Fitting a nanobody to a TrmB N-terminal domain

How can a binder cover a surface where greasy side chains lie next to charged ones? It must shield the hydrocarbon from water while leaving each charge either a partner or access to solvent. A helical face of the TrmB N-terminal domain-containing transcription regulator from Cyanophyceae poses this problem to a nanobody. All structures and binding effects here are computational predictions, not measurements.

Target: MKIPPRPPHSPLQDSILALLQEAPRTKQELSEILDRPASRITRALRSLLVYEKIEQQIGQEMRYRLPASNSSETVSSVSKLP

Starting nanobody: DVQLVESGGGVVQPGGSLRLSCVASGYTSSIVNIGWYRQAPGKEREKVAHIVLGIVTDYADSAKGRFTISRDESKNTVYLQMNSLRPEDTAAYYCRAYSRLLRRAYWGQGTLVTVSS

This is the structural model for those sequences.
Amino acid sequence: MKIPPRPPHSPLQDSILALLQEAPRTKQELSEILDRPASRITRALRSLLVYEKIEQQIGQEMRYRLPASNSSETVSSVSKLP
Amino acid sequence: DVQLVESGGGVVQPGGSLRLSCVASGYTSSIVNIGWYRQAPGKEREKVAHIVLGIVTDYADSAKGRFTISRDESKNTVYLQMNSLRPEDTAAYYCRAYSRLLRRAYWGQGTLVTVSS
């Protein structure tokens, strides 16, 4: 039986979550915005991924985003593929 | 572009207080992180405090409990209230803002804080 862990709370993780609320972002963008070494960003992202607070968005560049269940409803101006 | 102008530095005695101001102008609506750094002579520039999206504050250990960052949204101004100042707080203090749309950081020219008896 797993007891769900309480999500970690740190200013860095809160900063990342706030930035991802606006848009998906790469690790490099987060590092530049927050002026933190990539290693610190990686640790924070790994923790947020483990607690399912964020997810990866695969593309030409790997981005991070809030989970689809937490994101606002998609604006209808974006058409879906069949 | 974004322009940042710091003010409020000066000479104070240990235990004193100063309030620094950073006024942002230009494309300020795209600033997602703004805060304060400092650089003492012969040392590397270090982060002091910053605000992400006007919501999340983050402080260096050296600043916690003594310094408070705040923002006046109506004036595009960020403040650093520095209390219980010590000689080791002597430094040039710089404002840094990161613009999402311009995808770069901007720096002010700095304001000098000297704490000495």

Numbering runs sequentially along each chain, not by an antibody scheme. The nanobody's CDR1 and CDR2 loops cover target Ala18, Leu19 and Ile33, while CDR3 and the framework meet an acidic stretch that includes target Glu32 and Asp35. Every replacement is in the binder, and each mutant is made from and compared with the reference, the best design so far.

Problem. If I introduce Asn33Trp, Leu53Asn and Asp58Lys, does predicted binding go down?

Solution. Yes, it drops sharply, and no reliable pose emerges. In the reference, Asn33 hydrogen-bonds to the backbone of target Ile33, Leu53 covers target Ala18 and Leu19, and Asp58 pairs with target Arg36. Added bulk, lost hydrophobic cover and charge repulsion are all plausible causes.

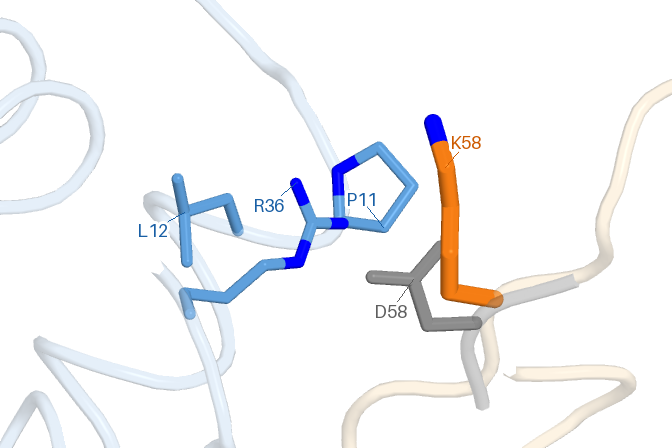
Asp58Lys, laid onto the reference pose near target Pro11, Leu12 and Arg36, with the old side chain gray, the new one orange and target residues blue. These views use one predicted model apiece and draw its polar contacts as dashes; the text goes by what most predictions agree on, which may be fewer bonds.

Problem. State whether Val32Ile, Asn33Leu and Leu53Met together are favourable or unfavourable for binding.

Solution. Favourable in the prediction, so this mutant becomes the reference. In CDR1, Ile32 keeps valine's contacts with target Leu19 and Ile33, while Leu33 trades a hydrogen bond for packing against target Ile33 and Leu34. In CDR2, Met53 still covers target Ala18 and Leu19 and also reaches Glu22. Broader hydrophobic cover probably outweighs the lost hydrogen bonds, including those from framework Lys47.

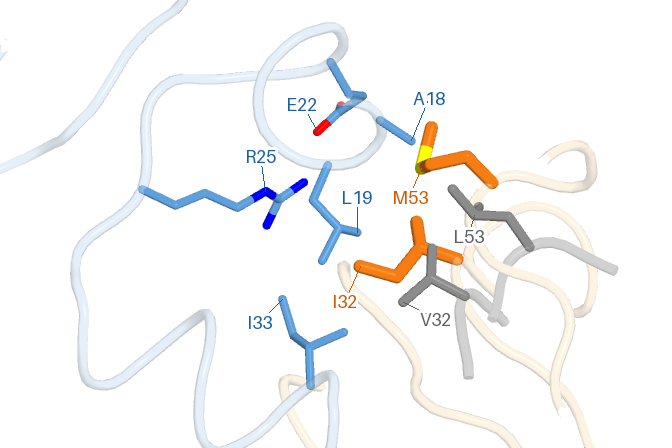
Leu53Met and Val32Ile with target Ala18, Leu19, Glu22 and Ile33.

Problem. What happens to binding in the Ile55His, Val56Tyr, Arg100His mutant?

Solution. It likely goes down. Position 55 has no lasting contact either way, and Tyr56 spreads from target Asp14 onto Ser15 and Ala18. However, His100 only grazes target Arg25, where arginine formed a salt bridge with target Glu22, and Met53 slips off target Leu19. These losses may outweigh the ring's extra reach.

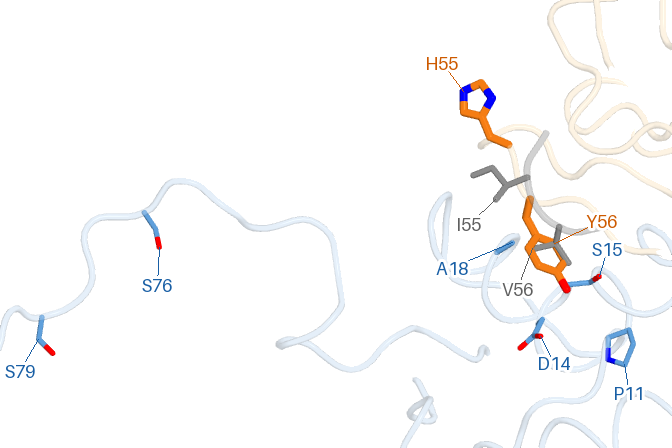
Val56Tyr and Ile55His with target Asp14, Ser15 and Ala18.

Problem. What is the net effect on binding of combining Val56Tyr with Tyr98Phe?

Solution. A large predicted loss. Tyr56 touches target Ala18 in place of Asp14, while Phe98 in CDR3 lies against target Glu32 and Ile33 as tyrosine does. The missing hydroxyl or the bulk at 56 could matter, but the contacts do not settle it.

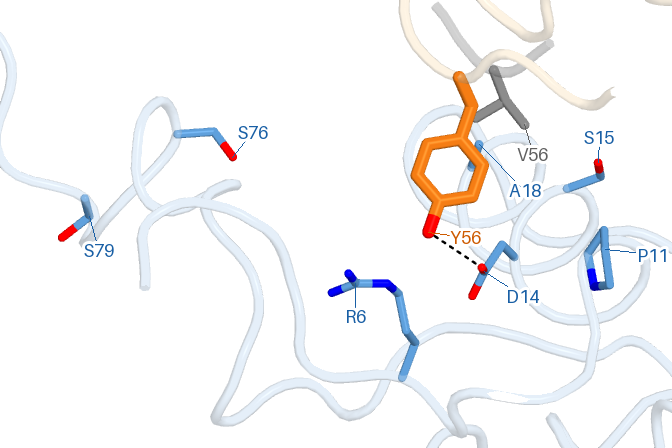
Val56Tyr with target Asp14, Ser15 and Ala18.

Problem. Do Thr57Trp and Tyr98Leu strengthen the binder's hold on the target?

Solution. No, modelled binding gets much weaker, and the pose becomes uncertain. Thr57 only brushes target Pro11, and tryptophan may not fit there. Leucine also removes the flat ring that rests on target Glu32 and Ile33.

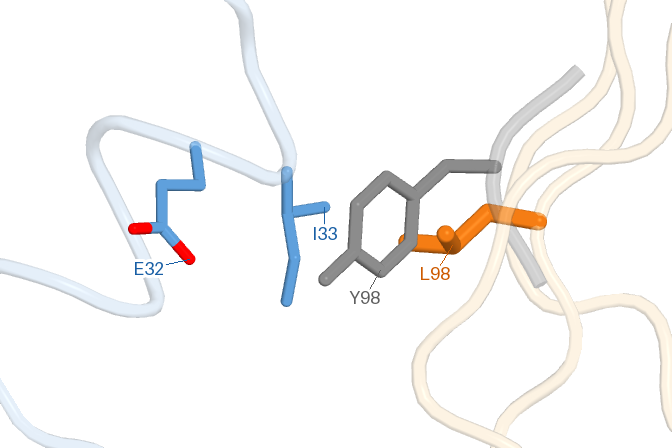
Tyr98Leu with target Glu32 and Ile33.

Problem. True or false: Asp58Asn would cost the binder some binding.

Solution. True, a loss is predicted. Asn58 keeps the packing on target Pro11 and adds hydrogen bonds to its backbone and to target Ser15, which binder His50 now bonds to as well. These gains do not explain a loss. Perhaps the negative charge matters near target Arg36, although this reference shows no steady salt bridge there.

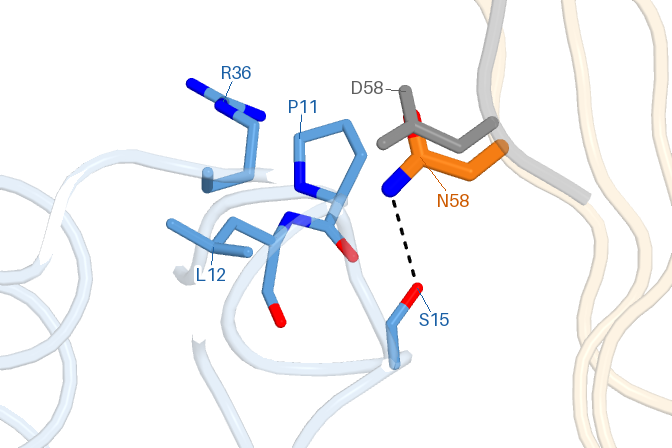
Asp58Asn with target Pro11, Ser15 and Arg36.

Problem. If I introduce Leu33Gly, does binding go down?

Solution. Yes, it is predicted to fall steeply. Leucine packs against target Ile33 and Leu34, whereas glycine makes no lasting contact. Binder Lys47 and His50 pick up contacts with target Leu34, but apparently cannot make up for the missing side chain.

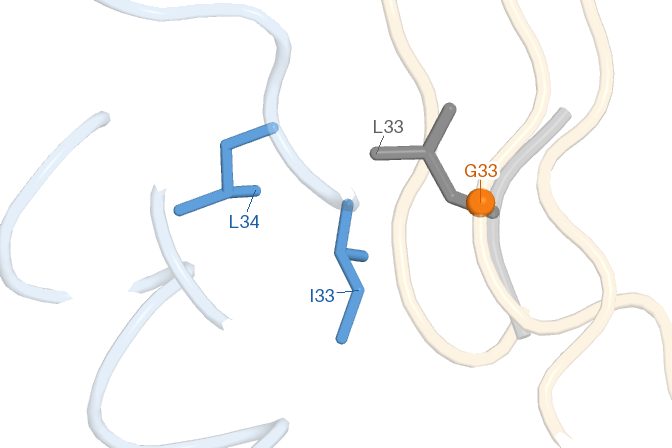
Leu33Gly with target Ile33 and Leu34.

Problem. State whether the Val52Tyr, Ile55Leu, Arg96Lys mutant is favourable or unfavourable.

Solution. Strongly unfavourable in the model, with no dependable pose. Val52 sits against target Ser15 and Leu19, where tyrosine may be too large, while Ile55 has no steady partner. Arg96 in CDR3 hydrogen-bonds to the backbone of target Glu32 and Ile33, a double link that lysine's single amino group may struggle to copy.

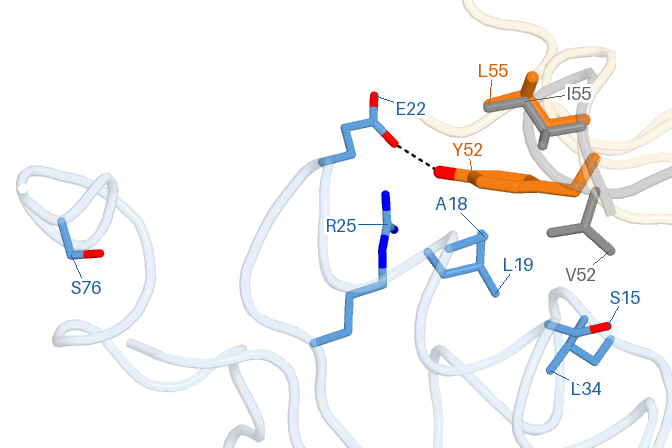
Val52Tyr and Ile55Leu with target Ser15, Ala18 and Leu19.

Problem. What happens to binding with Val52Ile and Tyr98Phe?

Solution. It likely goes down a long way. Both residues keep their predecessors' partners, although Met53 loses target Leu19, perhaps displaced by the larger Ile52. Tyr98Phe has now appeared in two large losses, which casts suspicion on removing the hydroxyl without isolating it.

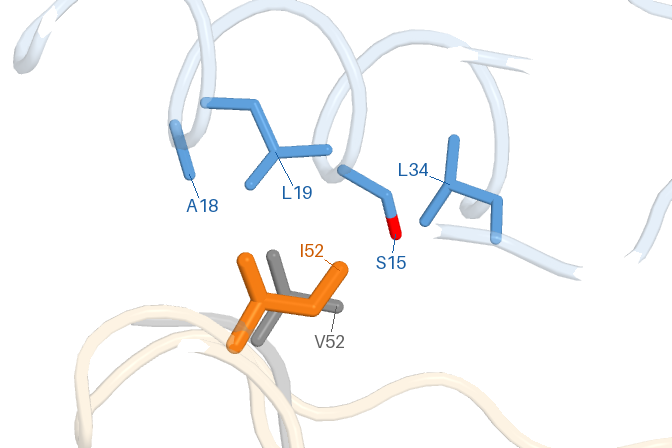
Val52Ile with target Ser15, Ala18, Leu19 and Leu34.

Problem. What is the net effect of altering the reference with Ile55Leu, Arg96His and Tyr98His?

Solution. A large loss in computed binding. Position 55 still lacks a partner. The shorter His96 gives up both of arginine's backbone hydrogen bonds, and His98 retains target Ile33 but loses Glu32. CDR3 seems to lose its grip on this end of the helix.

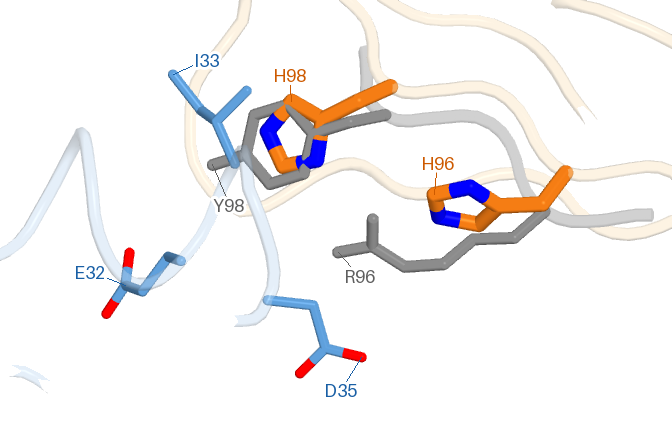
Tyr98His and Arg96His with target Glu32, Ile33 and Asp35.

Problem. Does Leu102Phe strengthen how the binder holds the target?

Solution. Yes, predicted binding strengthens, and this mutant is the new reference. Neither side chain at this CDR3 position steadily touches the target. Lys47 regains a hydrogen bond to the backbone of target Leu34, so the effect may be indirect, but the contacts leave it largely unexplained.

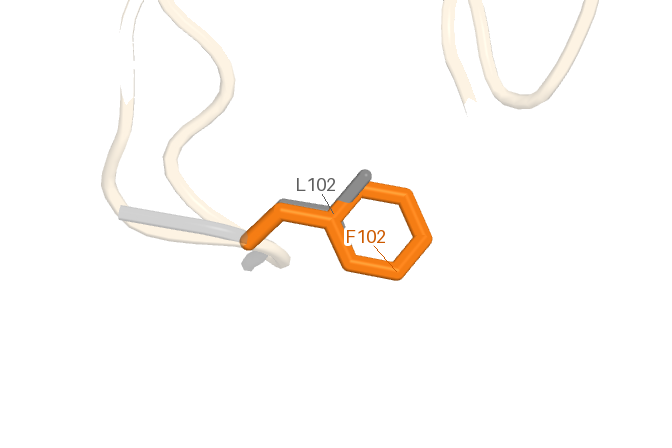
Leu102Phe, with no target residue near enough to draw.

Problem. True or false: Ile32Thr, Met53Ile and Arg96Ser would together cost binding.

Solution. True, the predicted cost is heavy, and no trustworthy pose remains. Threonine brings a hydroxyl to the contact with target Ile33, and isoleucine lacks methionine's reach across target Ala18, Leu19 and Glu22. Serine is probably too short for arginine's backbone bonds. Any of these could contribute.

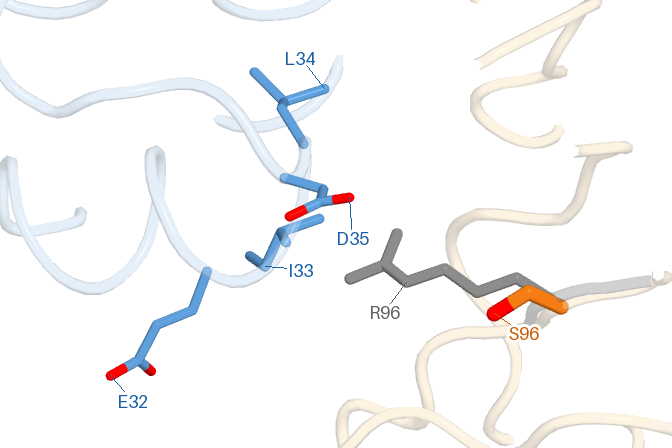
Arg96Ser, laid onto the reference pose beside target Glu32, Ile33, Leu34 and Asp35.

Problem. If I introduce Ile32Phe and Val56Phe, does binding go down?

Solution. Yes, it drops sharply in the model, which finds no convincing pose. In the reference, Ile32 rests on target Ile33 and Val56 on target Asp14. Rigid rings may be too bulky at one or both places.

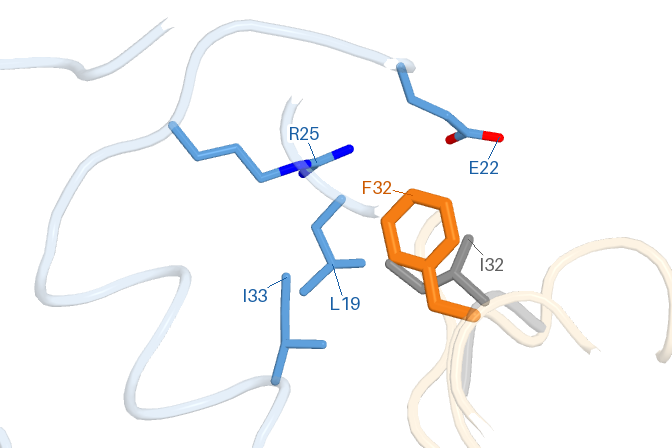
Ile32Phe with target Leu19, Glu22, Arg25 and Ile33.

Problem. State whether Val56Gln is favourable or unfavourable for binding.

Solution. Unfavourable, by prediction. Glutamine touches target Asp14 as valine does, but its amide gains no hydrogen bond, and Lys47 loses its bond to target Leu34. A compact side chain seems to suit this spot better than a long polar one.

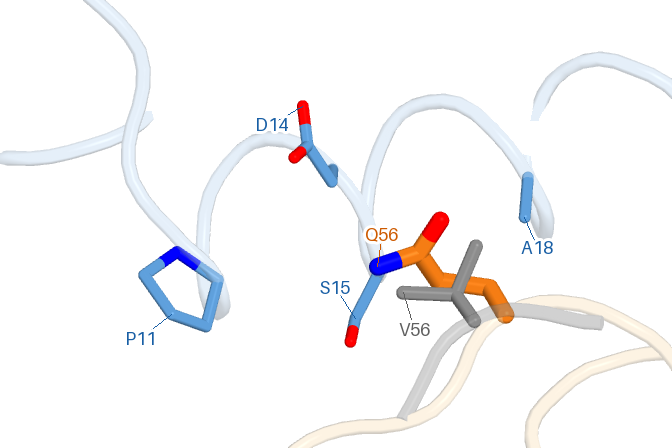
Val56Gln with target Asp14, Ser15 and Ala18.

Problem. What happens to binding in the Leu33Val, Val52Ala mutant?

Solution. It likely goes up, and both replacements join the reference. Val33 keeps target Ile33 and exchanges Leu34 for Leu19. Ala52 releases target Leu19 but stays on Ser15, to which binder His50 gains a hydrogen bond. The smaller pair may let the loops settle more snugly, though neither is tested alone.

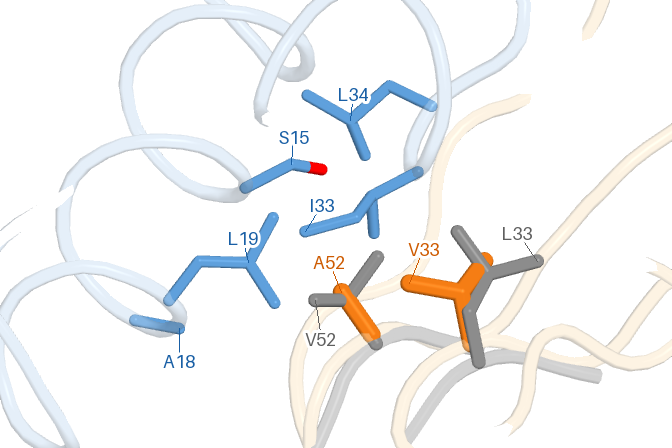
Leu33Val and Val52Ala with target Ser15, Leu19, Ile33 and Leu34.

Problem. What is the net effect on binding of Ile32Lys with Val56Ile?

Solution. A large predicted loss, so the reference stands. Ile56 keeps valine's contacts with target Asp14 and Ser15. Lys32 forms a salt bridge with target Glu22 but abandons Leu19 and Ile33. An exposed ion pair is probably poor compensation for that packing, even with Tyr98 gaining a hydrogen bond to target Glu32.

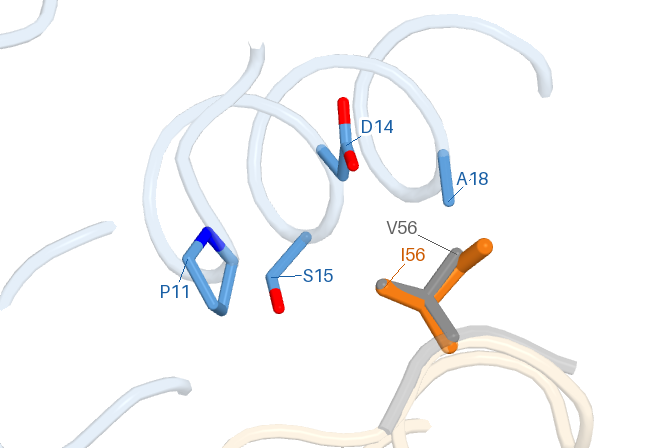
Val56Ile with target Pro11, Asp14, Ser15 and Ala18.

The best design overall carries Val32Ile, Asn33Val, Val52Ala, Leu53Met and Leu102Phe. It is predicted to bind far better than the starting nanobody, with a confidently modelled interface.

Final nanobody: DVQLVESGGGVVQPGGSLRLSCVASGYTSSIIVIGWYRQAPGKEREKVAHIAMGIVTDYADSAKGRFTISRDESKNTVYLQMNSLRPEDTAAYYCRAYSRLFRRAYWGQGTLVTVSS

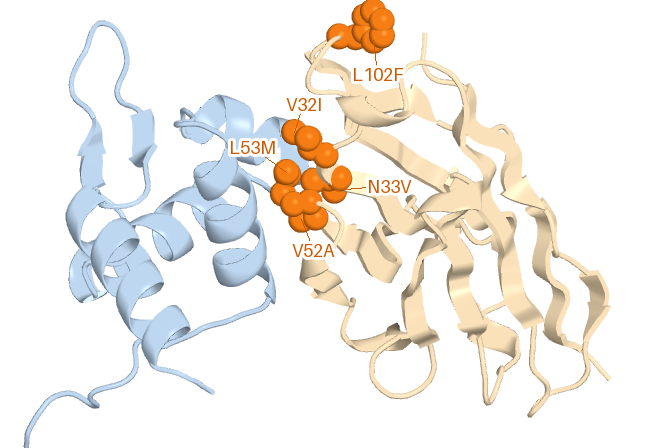
The final complex, with the target pale blue, the binder pale orange and side chains that differ from the start as orange spheres.

The predictions favour modest aliphatic side chains over the target's Leu19 and Ile33, supplied by binder Ile32 and Val33, with flexible Met53 reaching along target Ala18, Leu19 and Glu22. Beside target Asp14 and Ser15 they favour compact residues, Ala52 and Val56, with His50 as a hydrogen-bond partner for the serine. Phe102 helps without a direct contact.

Around this core, they favour keeping Arg96 on the backbone of target Glu32 and Ile33, the Tyr98 ring against the same pair, and acidic Asp58 near target Arg36. Framework Tyr37 and Lys47, never varied, hydrogen-bond to target Asp35 and the Leu34 backbone. The changes to avoid are glycine at binder position 33, asparagine at 58 and glutamine at 56. On the weaker evidence of combined replacements, also avoid aromatic bulk at 32, 52 or 56, polar residues at 32, and any replacement of Arg96 or Tyr98.